Mutations in a nanobody against a Neisseriales head decoration protein

The site on this head decoration protein, from a Neisseriales bacterium, posed a mixed chemical problem. Tyrosine rings and aliphatic side chains lay among acidic residues and small polar ones, so a binder had to cover nonpolar surface without leaving charges or hydrogen-bonding groups buried and unpaired. All structures and outcomes here reflect a prediction model's assessment, and none was measured in a laboratory.

Target sequence: MEVKMPNVFKDEYQNYDNLLTEATVKYTTGTETLQKGNKLKRGAVLGYISGTDKVTLVNKGATDTSKSVYCILATDIDATDKDMVVPVYYSGGFNTRNLTFGGNDTYKDHKLSARLVSIFFNSIPRG

Starting nanobody: QVQLVESGGGLVQPGGSLRLSCVASGFTYSFFIINWFRQAPGKEREFVAGVQFFYDEIYYADSVKGRFTVSRDDAKNTVYLQMNSLKPEDTGVYYCKRRDRGYGYSLWGQGTQVTVSS

Co-folded model of the target and the binder:
Amino acid sequence: MEVKMPNVFKDEYQNYDNLLTEATVKYTTGTETLQKGNKLKRGAVLGYISGTDKVTLVNKGATDTSKSVYCILATDIDATDKDMVVPVYYSGGFNTRNLTFGGNDTYKDHKLSARLVSIFFNSIPRG
Amino acid sequence: QVQLVESGGGLVQPGGSLRLSCVASGFTYSFFIINWFRQAPGKEREFVAGVQFFYDEIYYADSVKGRFTVSRDDAKNTVYLQMNSLKPEDTGVYYCKRRDRGYGYSLWGQGTQVTVSS
């Protein structure tokens, strides 16, 4: 099977909103299918749903695999009415101010597990 | 070059047990998920159980929780599905699936038939 490379990579991965930090870890990227019912901003932290091969906003209270960090959404997206193929980051350093989570989660709930998959939550001092 | 081979299916009476194996050649990364799915005739494929290798987390569908157990033997590149207290509704073709974190696709095995009947 041949894997198609996403062509959205270059436009969606620029650091125009300070989501990205100065990092010693490479930013790796790809695409995922965001589950219908999600309206999210760039920097939403996503979990993976094994039953459907889709991603959704991470929530530590979930009873499935989406309780754990899988990737970071790279664009604003409105998938309210349908599944959407979206650009994501799989690794890198990310400004905690620009991250969003499901439920009542904060970055502190996910910081350790995210590091296991090369996602590092960093605070950037206010300038 | 990654291949998944399931085995261990068969015919068993209700209440019996089977152990399925998923042997994966070409494993060189720790950032993947191995899931078991099943498909009964005329029905859609459904998730059964799986393991996220990078979190060492195992998870089960509600319908099999308490009856099925996932385990792994990394030296043999094998994931097991131990199926106990089998019911007729567990009948179907069982598939092993690998999802590599960082790719937009999954790799499926060929499947192994499980039949639970008197």

Residues are numbered sequentially along each chain, not by an antibody scheme. Each candidate was made from, and compared with, the best design so far, called the working design. All mutations were in the binder, and target residues are identified as such.

1. Phe31Leu, Asn35Met and Arg99Leu together scored far below the starting design. No binding arrangement could be predicted reliably. Phe31 and Asn35, in CDR1, had only grazed the target, whereas Arg99, in CDR3, had formed a salt bridge with target Glu32 and lain against target Tyr48. Leucine cannot pair with a carboxylate, which made that loss the likeliest cause, though it was not isolated.

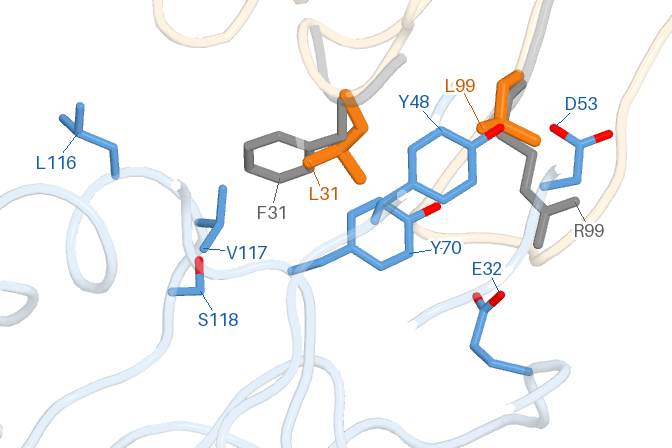
Arg99Leu and Phe31Leu, laid onto the earlier design's pose near target Glu32, Tyr48 and Val117, with old side chains gray, new ones orange and target residues blue. These views use one predicted model apiece and draw its polar contacts as dashes; a bond that most other predictions lack is treated as absent in the text.

2. The candidate carrying Tyr29Ser, Phe31Lys, Gln52Leu and Tyr103Ser scored above the starting design. Leu52, in CDR2, rested on target Thr65 as glutamine had, perhaps suiting its methyl group better. Lys31 brushed target Leu116 and Val117, and neither new serine made a lasting contact. Elsewhere, binder Ile33 reached target Tyr70, and binder Asn35 hydrogen-bonded to target Tyr48. No single mutation could be credited, and all four entered the working design.

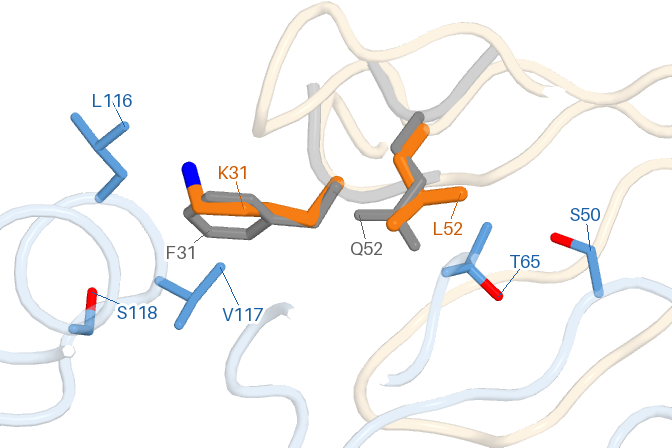
Phe31Lys and Gln52Leu, with target Thr65, Leu116 and Val117.

3. With Lys31Leu, Arg99Leu, Arg101Lys and Gly102Pro, the candidate fell far below the working design. The model found no dependable pose. Besides the Arg99 salt bridge, it gave up Arg101, which had lain against target Tyr70, Tyr90 and Val117 and hydrogen-bonded to their backbones. Lysine lacks arginine's flat, multi-donor end, and proline restricts a loop that glycine leaves flexible, so several causes were plausible.

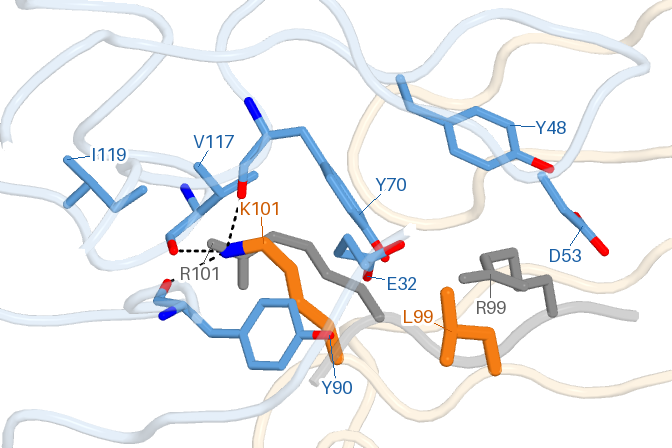
Arg101Lys and Arg99Leu, with target Glu32, Tyr70, Tyr90 and Val117.

4. Ile33Thr, Phe54Tyr, Arg99Leu and Gly102Asp also scored far below the working design. The pose was again uncertain. Ile33 had covered target Tyr48 and Tyr70, and Phe54 target Tyr70 and Val117, so both replacements added hydroxyls at nonpolar contacts. Arg99Leu, however, was common to all three candidates without a reliable pose, strengthening the inference that its charge mattered.

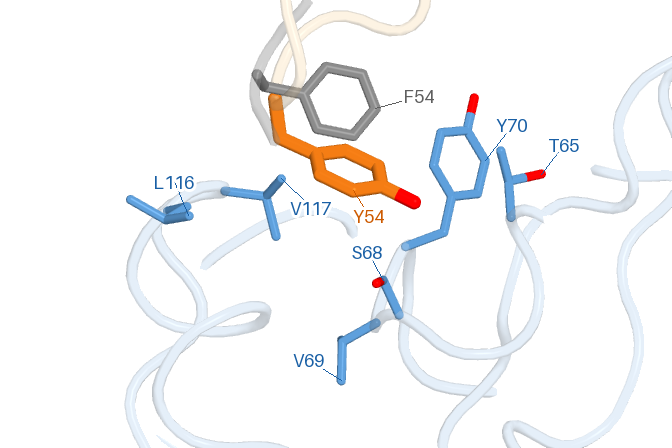
Phe54Tyr, with target Tyr70, Leu116 and Val117.

5. Phe32Tyr and Arg101Tyr lifted the candidate above the working design. Binder residue 32 stayed clear of the target. Tyr101 lacked the arginine's backbone hydrogen bonds in this model but set its ring against target Tyr48, Tyr70 and Val117, plausibly fitting that largely nonpolar patch without burying a charge. Binder Phe54 gained contact with target Leu116, while binder Ile33 traded target Tyr70 for Thr65 and the Asn35 hydrogen bond disappeared. Both mutations were carried forward, their contributions unseparated.

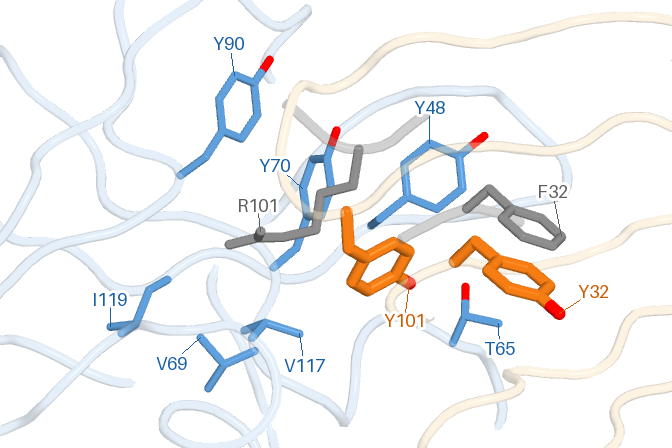
Arg101Tyr and Phe32Tyr, with target Tyr48, Tyr70, Tyr90 and Val117.

6. Combining Ile34Leu, Gly104Ser and Ser106Ala gave a score below the working design. Residue 34 made no lasting contact, and Ala106 lost the serine's light touch on target Asp53. Gly104 had skimmed target Glu32, Tyr70 and Tyr90, whereas Ser104 skimmed target Thr31. The binder shifted, and its Lys31 exchanged contacts with target Val117 and Ser118 for a hydrogen bond to the target Leu116 backbone. These changes offered no clear cause.

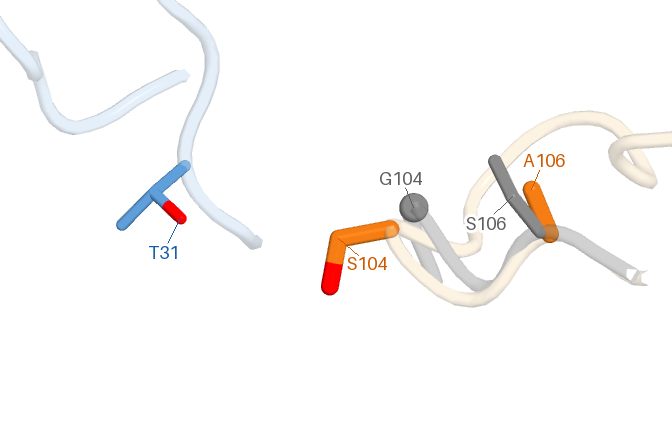
Gly104Ser and Ser106Ala near target Thr31, with the old binder laid onto the new pose.

7. A candidate with Glu57Thr, Gly104Ser and Ser106Ala scored below the working design. In CDR2, Glu57 had lain loosely beside target Lys67 and Ser68, and the shorter threonine settled on target Thr65 instead. Removing an acid near a lysine may have cost some attraction, but the other two mutations, shared with candidate 6, confounded that reading.

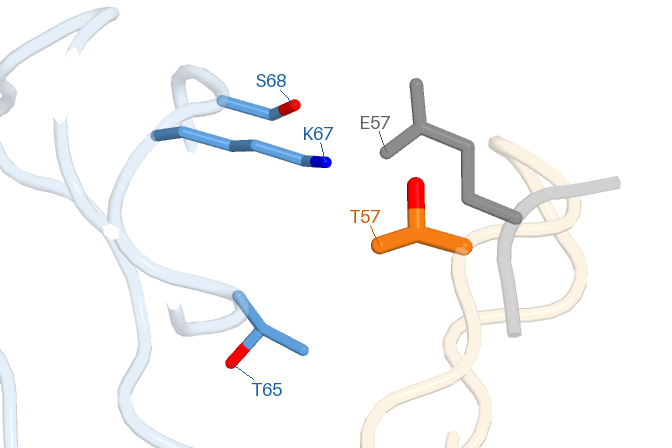
Glu57Thr, with target Thr65, Lys67 and Ser68.

8. Glu57Thr, Ile58Thr and Gly104Ser left the candidate below the working design. Thr57 only grazed target Thr65, residue 58 had no stable contact in either form, and Ser104 lay loosely by target Thr31 and Tyr90. The pose moved, and binder Lys31 again released target Val117 and Ser118. Keeping Ser106 was therefore not enough to avoid a decline.

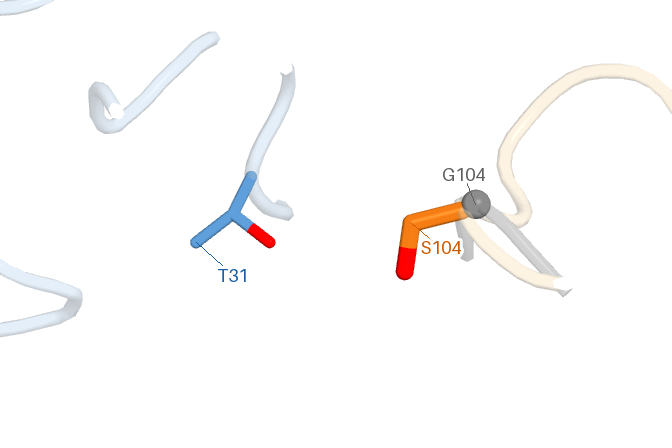
Gly104Ser beside target Thr31, with the old binder superposed on the new pose.

9. The pair Ile34Leu and Gly104Ser scored below the working design. Leu34 remained off the interface, Ser104 brushed target Thr31 and Tyr90, and the binder moved, with Lys31 rearranging as in candidate 6. That candidate differed only by Ser106Ala, so its decline had not required the alanine.

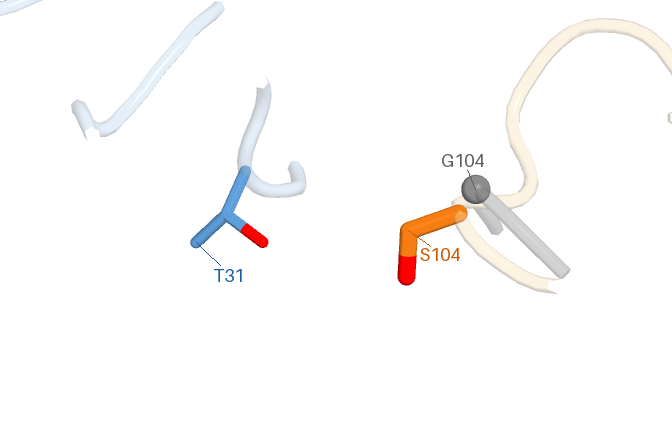
Gly104Ser and target Thr31, with the previous binder overlaid on the new pose.

10. Ile58Thr with Gly104Ser likewise came in below the working design. Thr58 made no lasting contact, and Ser104 just reached target Thr31. Binder Ile33 returned from target Thr65 to Tyr70, and the Asn35 hydrogen bond to target Tyr48 reappeared. Gly104Ser was common to candidates 6 to 10, suggesting that losing glycine's flexibility was unhelpful in those sequences, although it was never tested alone.

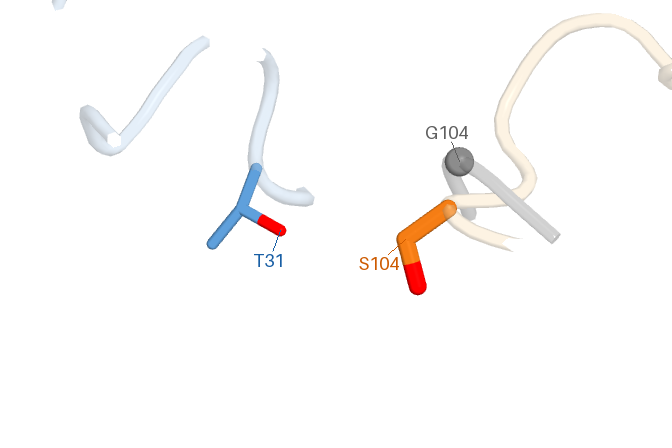
Gly104Ser near target Thr31, with the earlier binder placed on the new pose.

11. Leu52Ser, Tyr55Asp, Gly102Leu and Ser103Gly put the candidate far below the working design. Tyr55, in CDR2, had covered target Ser113 and Leu116, but aspartate merely grazed target Ser68, and Ser52 had no stable partner. Leu102 gained contact with target Val117, while Gly103 stayed loosely beside target Tyr90. Binder Phe54 also lost target Leu116. Stripping nonpolar cover from this helical stretch was a plausible cause.

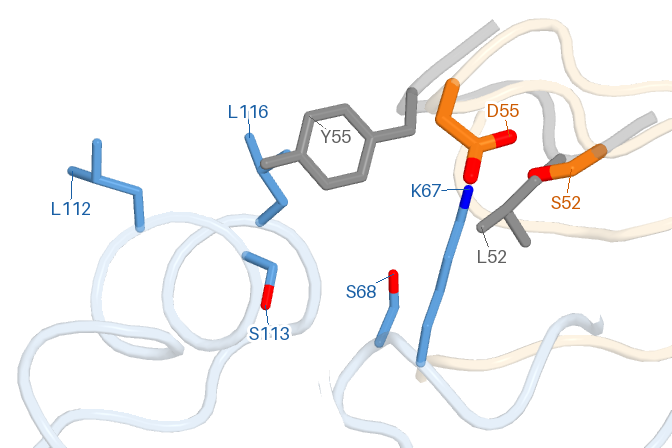
Tyr55Asp and Leu52Ser, with target Ser68, Ser113 and Leu116.

12. The score for Lys31Leu, Tyr101Arg and Gly104Ser was below that of the working design. In a shifted pose, Arg101 recovered its backbone hydrogen bonds to target Tyr70, Tyr90 and Val117, while Ser104 made no lasting contact. Leu31 only brushed target Leu116, whereas lysine had lain along target Leu116 and Val117 and hydrogen-bonded to target Ser118. The restored bonds evidently did not offset the combined changes.

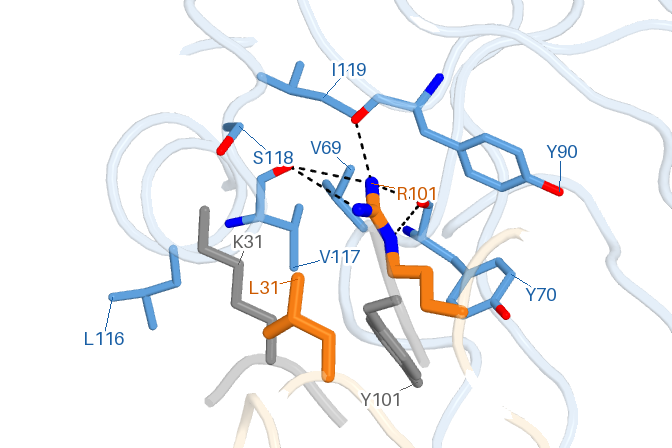
Tyr101Arg and Lys31Leu, with target Tyr70, Tyr90, Leu116 and Ser118.

13. Lys31Leu, Tyr59Glu and Tyr101Trp scored far below the working design. Tyr59, in CDR2, had spread across target Thr63, Asp64 and Thr65, and glutamate instead placed a negative charge against target Asp64, a likely repulsion. Trp101 retained target Tyr70 and Val117 and hydrogen-bonded to the former's backbone, but lost target Tyr48. Leu31 again could not supply lysine's side-chain hydrogen bond.

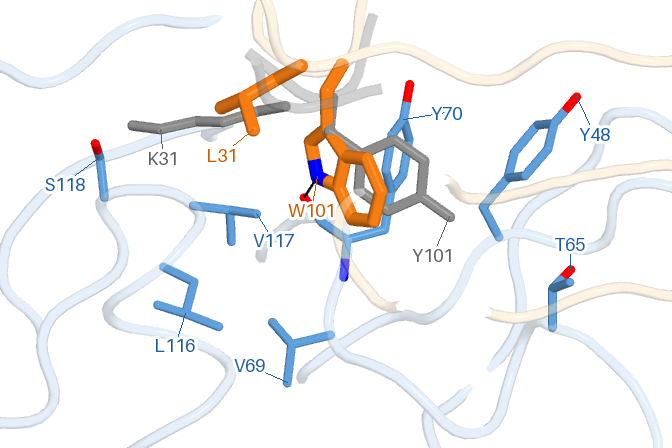
Tyr101Trp and Lys31Leu, with target Tyr48, Tyr70, Val117 and Ser118.

14. With Tyr55Asn and Gly104Ser, the candidate scored below the working design. Asn55 made only glancing contact with target Ser68 and Leu116, and Ser104 with target Thr31. Like aspartate, neutral asparagine did not reproduce the tyrosine's cover of target Ser113 and Leu116. This suggested a need for a large ring, although Gly104Ser could also have explained the decline.

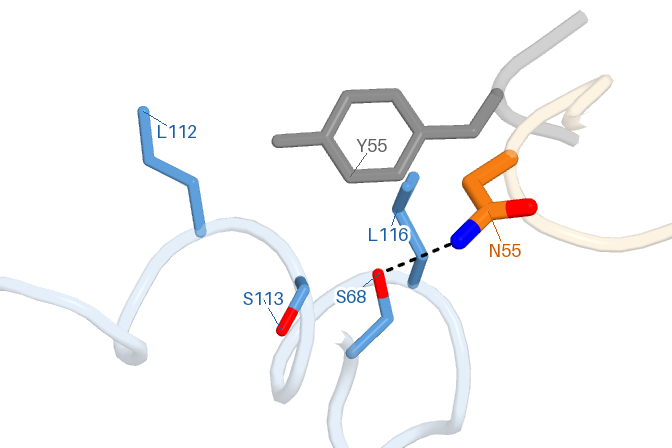
Tyr55Asn, with target Ser68, Ser113 and Leu116.

15. Glu57Ser, Tyr59Ser and Gly102Val dropped the candidate far below the working design. Ser57 hydrogen-bonded to target Ser68 and Val102 rested on target Tyr90, but Ser59 kept only target Asp64 among the tyrosine's partners. The pose shifted, and binder Tyr101 lost target Tyr48. Both replacements of Tyr59 had thus reduced its coverage, although crowding at position 102 was another possible cause.

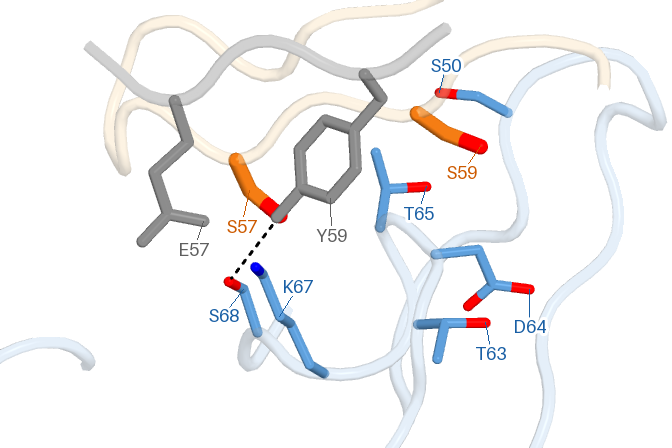
Tyr59Ser and Glu57Ser, with target Thr63, Asp64, Thr65 and Ser68.

16. The candidate with Phe53Thr, Ile58Thr and Gly104Ser scored above the working design. Neither threonine made a lasting contact, and Ser104 grazed target Thr31 and Tyr90 in a shifted pose. Candidate 10 differed only in retaining Phe53, which isolated Phe53Thr as the decisive mutation in this background. Both showed similar rearrangements at binder Lys31, Ile33 and Asn35, so the contacts did not explain the gain. An indirect effect on CDR2 shape was possible. All three mutations were kept.

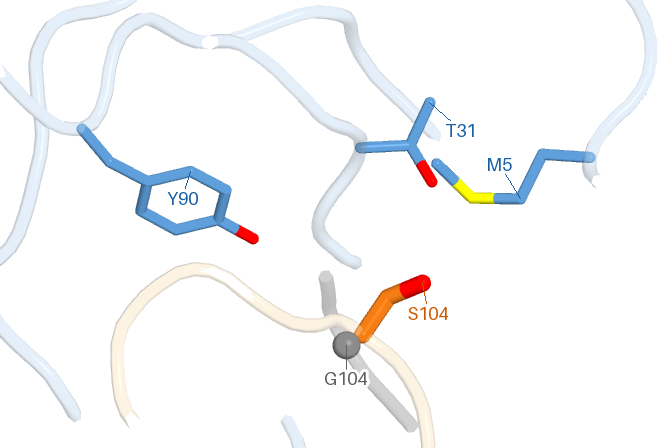
Gly104Ser with target Met5, Thr31 and Tyr90, with the old binder laid onto the new pose.

Candidate 16 was the best design overall and scored far above the start, with a confidently predicted interface. It carried Tyr29Ser, Phe31Lys, Phe32Tyr, Gln52Leu, Phe53Thr, Ile58Thr, Arg101Tyr, Tyr103Ser and Gly104Ser.

Final nanobody: QVQLVESGGGLVQPGGSLRLSCVASGFTSSKYIINWFRQAPGKEREFVAGVLTFYDETYYADSVKGRFTVSRDDAKNTVYLQMNSLKPEDTGVYYCKRRDYGSSYSLWGQGTQVTVSS

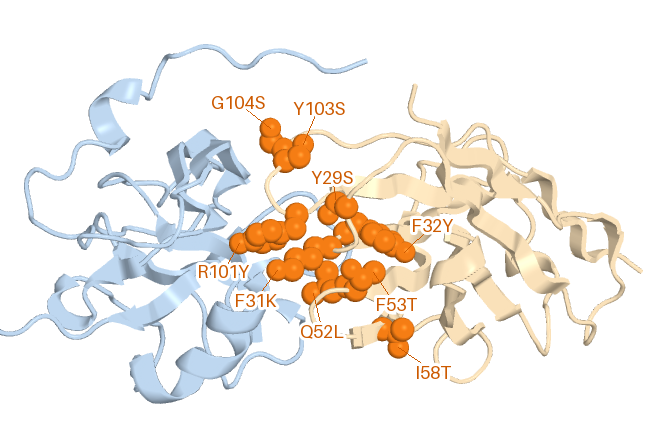
The whole final complex, with the target pale blue, the binder pale orange and side chains that differ from the start as orange spheres.

For this target, the predictions favored nonpolar and aromatic cover of the patch formed by target Tyr48, Tyr70, Tyr90 and Val117. Binder Ile33, Leu52, Phe54 and Tyr101 provided it, with Tyr101 also hydrogen-bonding to the backbones of target Tyr70 and Tyr90 in the final model. Large rings were likewise favored at binder position 55, against target Ser113 and Leu116, and at position 59, against target Ser50 and Thr65.

The favored design paired complementary charges, with binder Arg99 meeting target Glu32 and Asp53, binder Lys97 meeting target Asp53, and binder Glu57 meeting target Lys67. Hydrogen bonds ran from binder Lys31 to the target Leu116 backbone and from binder Asn35 to target Tyr48. Away from the interface, threonine was preferred to phenylalanine at binder position 53, and Ser104 appeared in an improved design only alongside it.

The predictions argued against leucine at binder positions 99 and 31, small polar residues at 55 or 59, an acid near target Asp64, and replacement of binder Gly102. Each of these was tested only with other mutations, so the cautions remain inferences from recurring patterns and modelled contacts.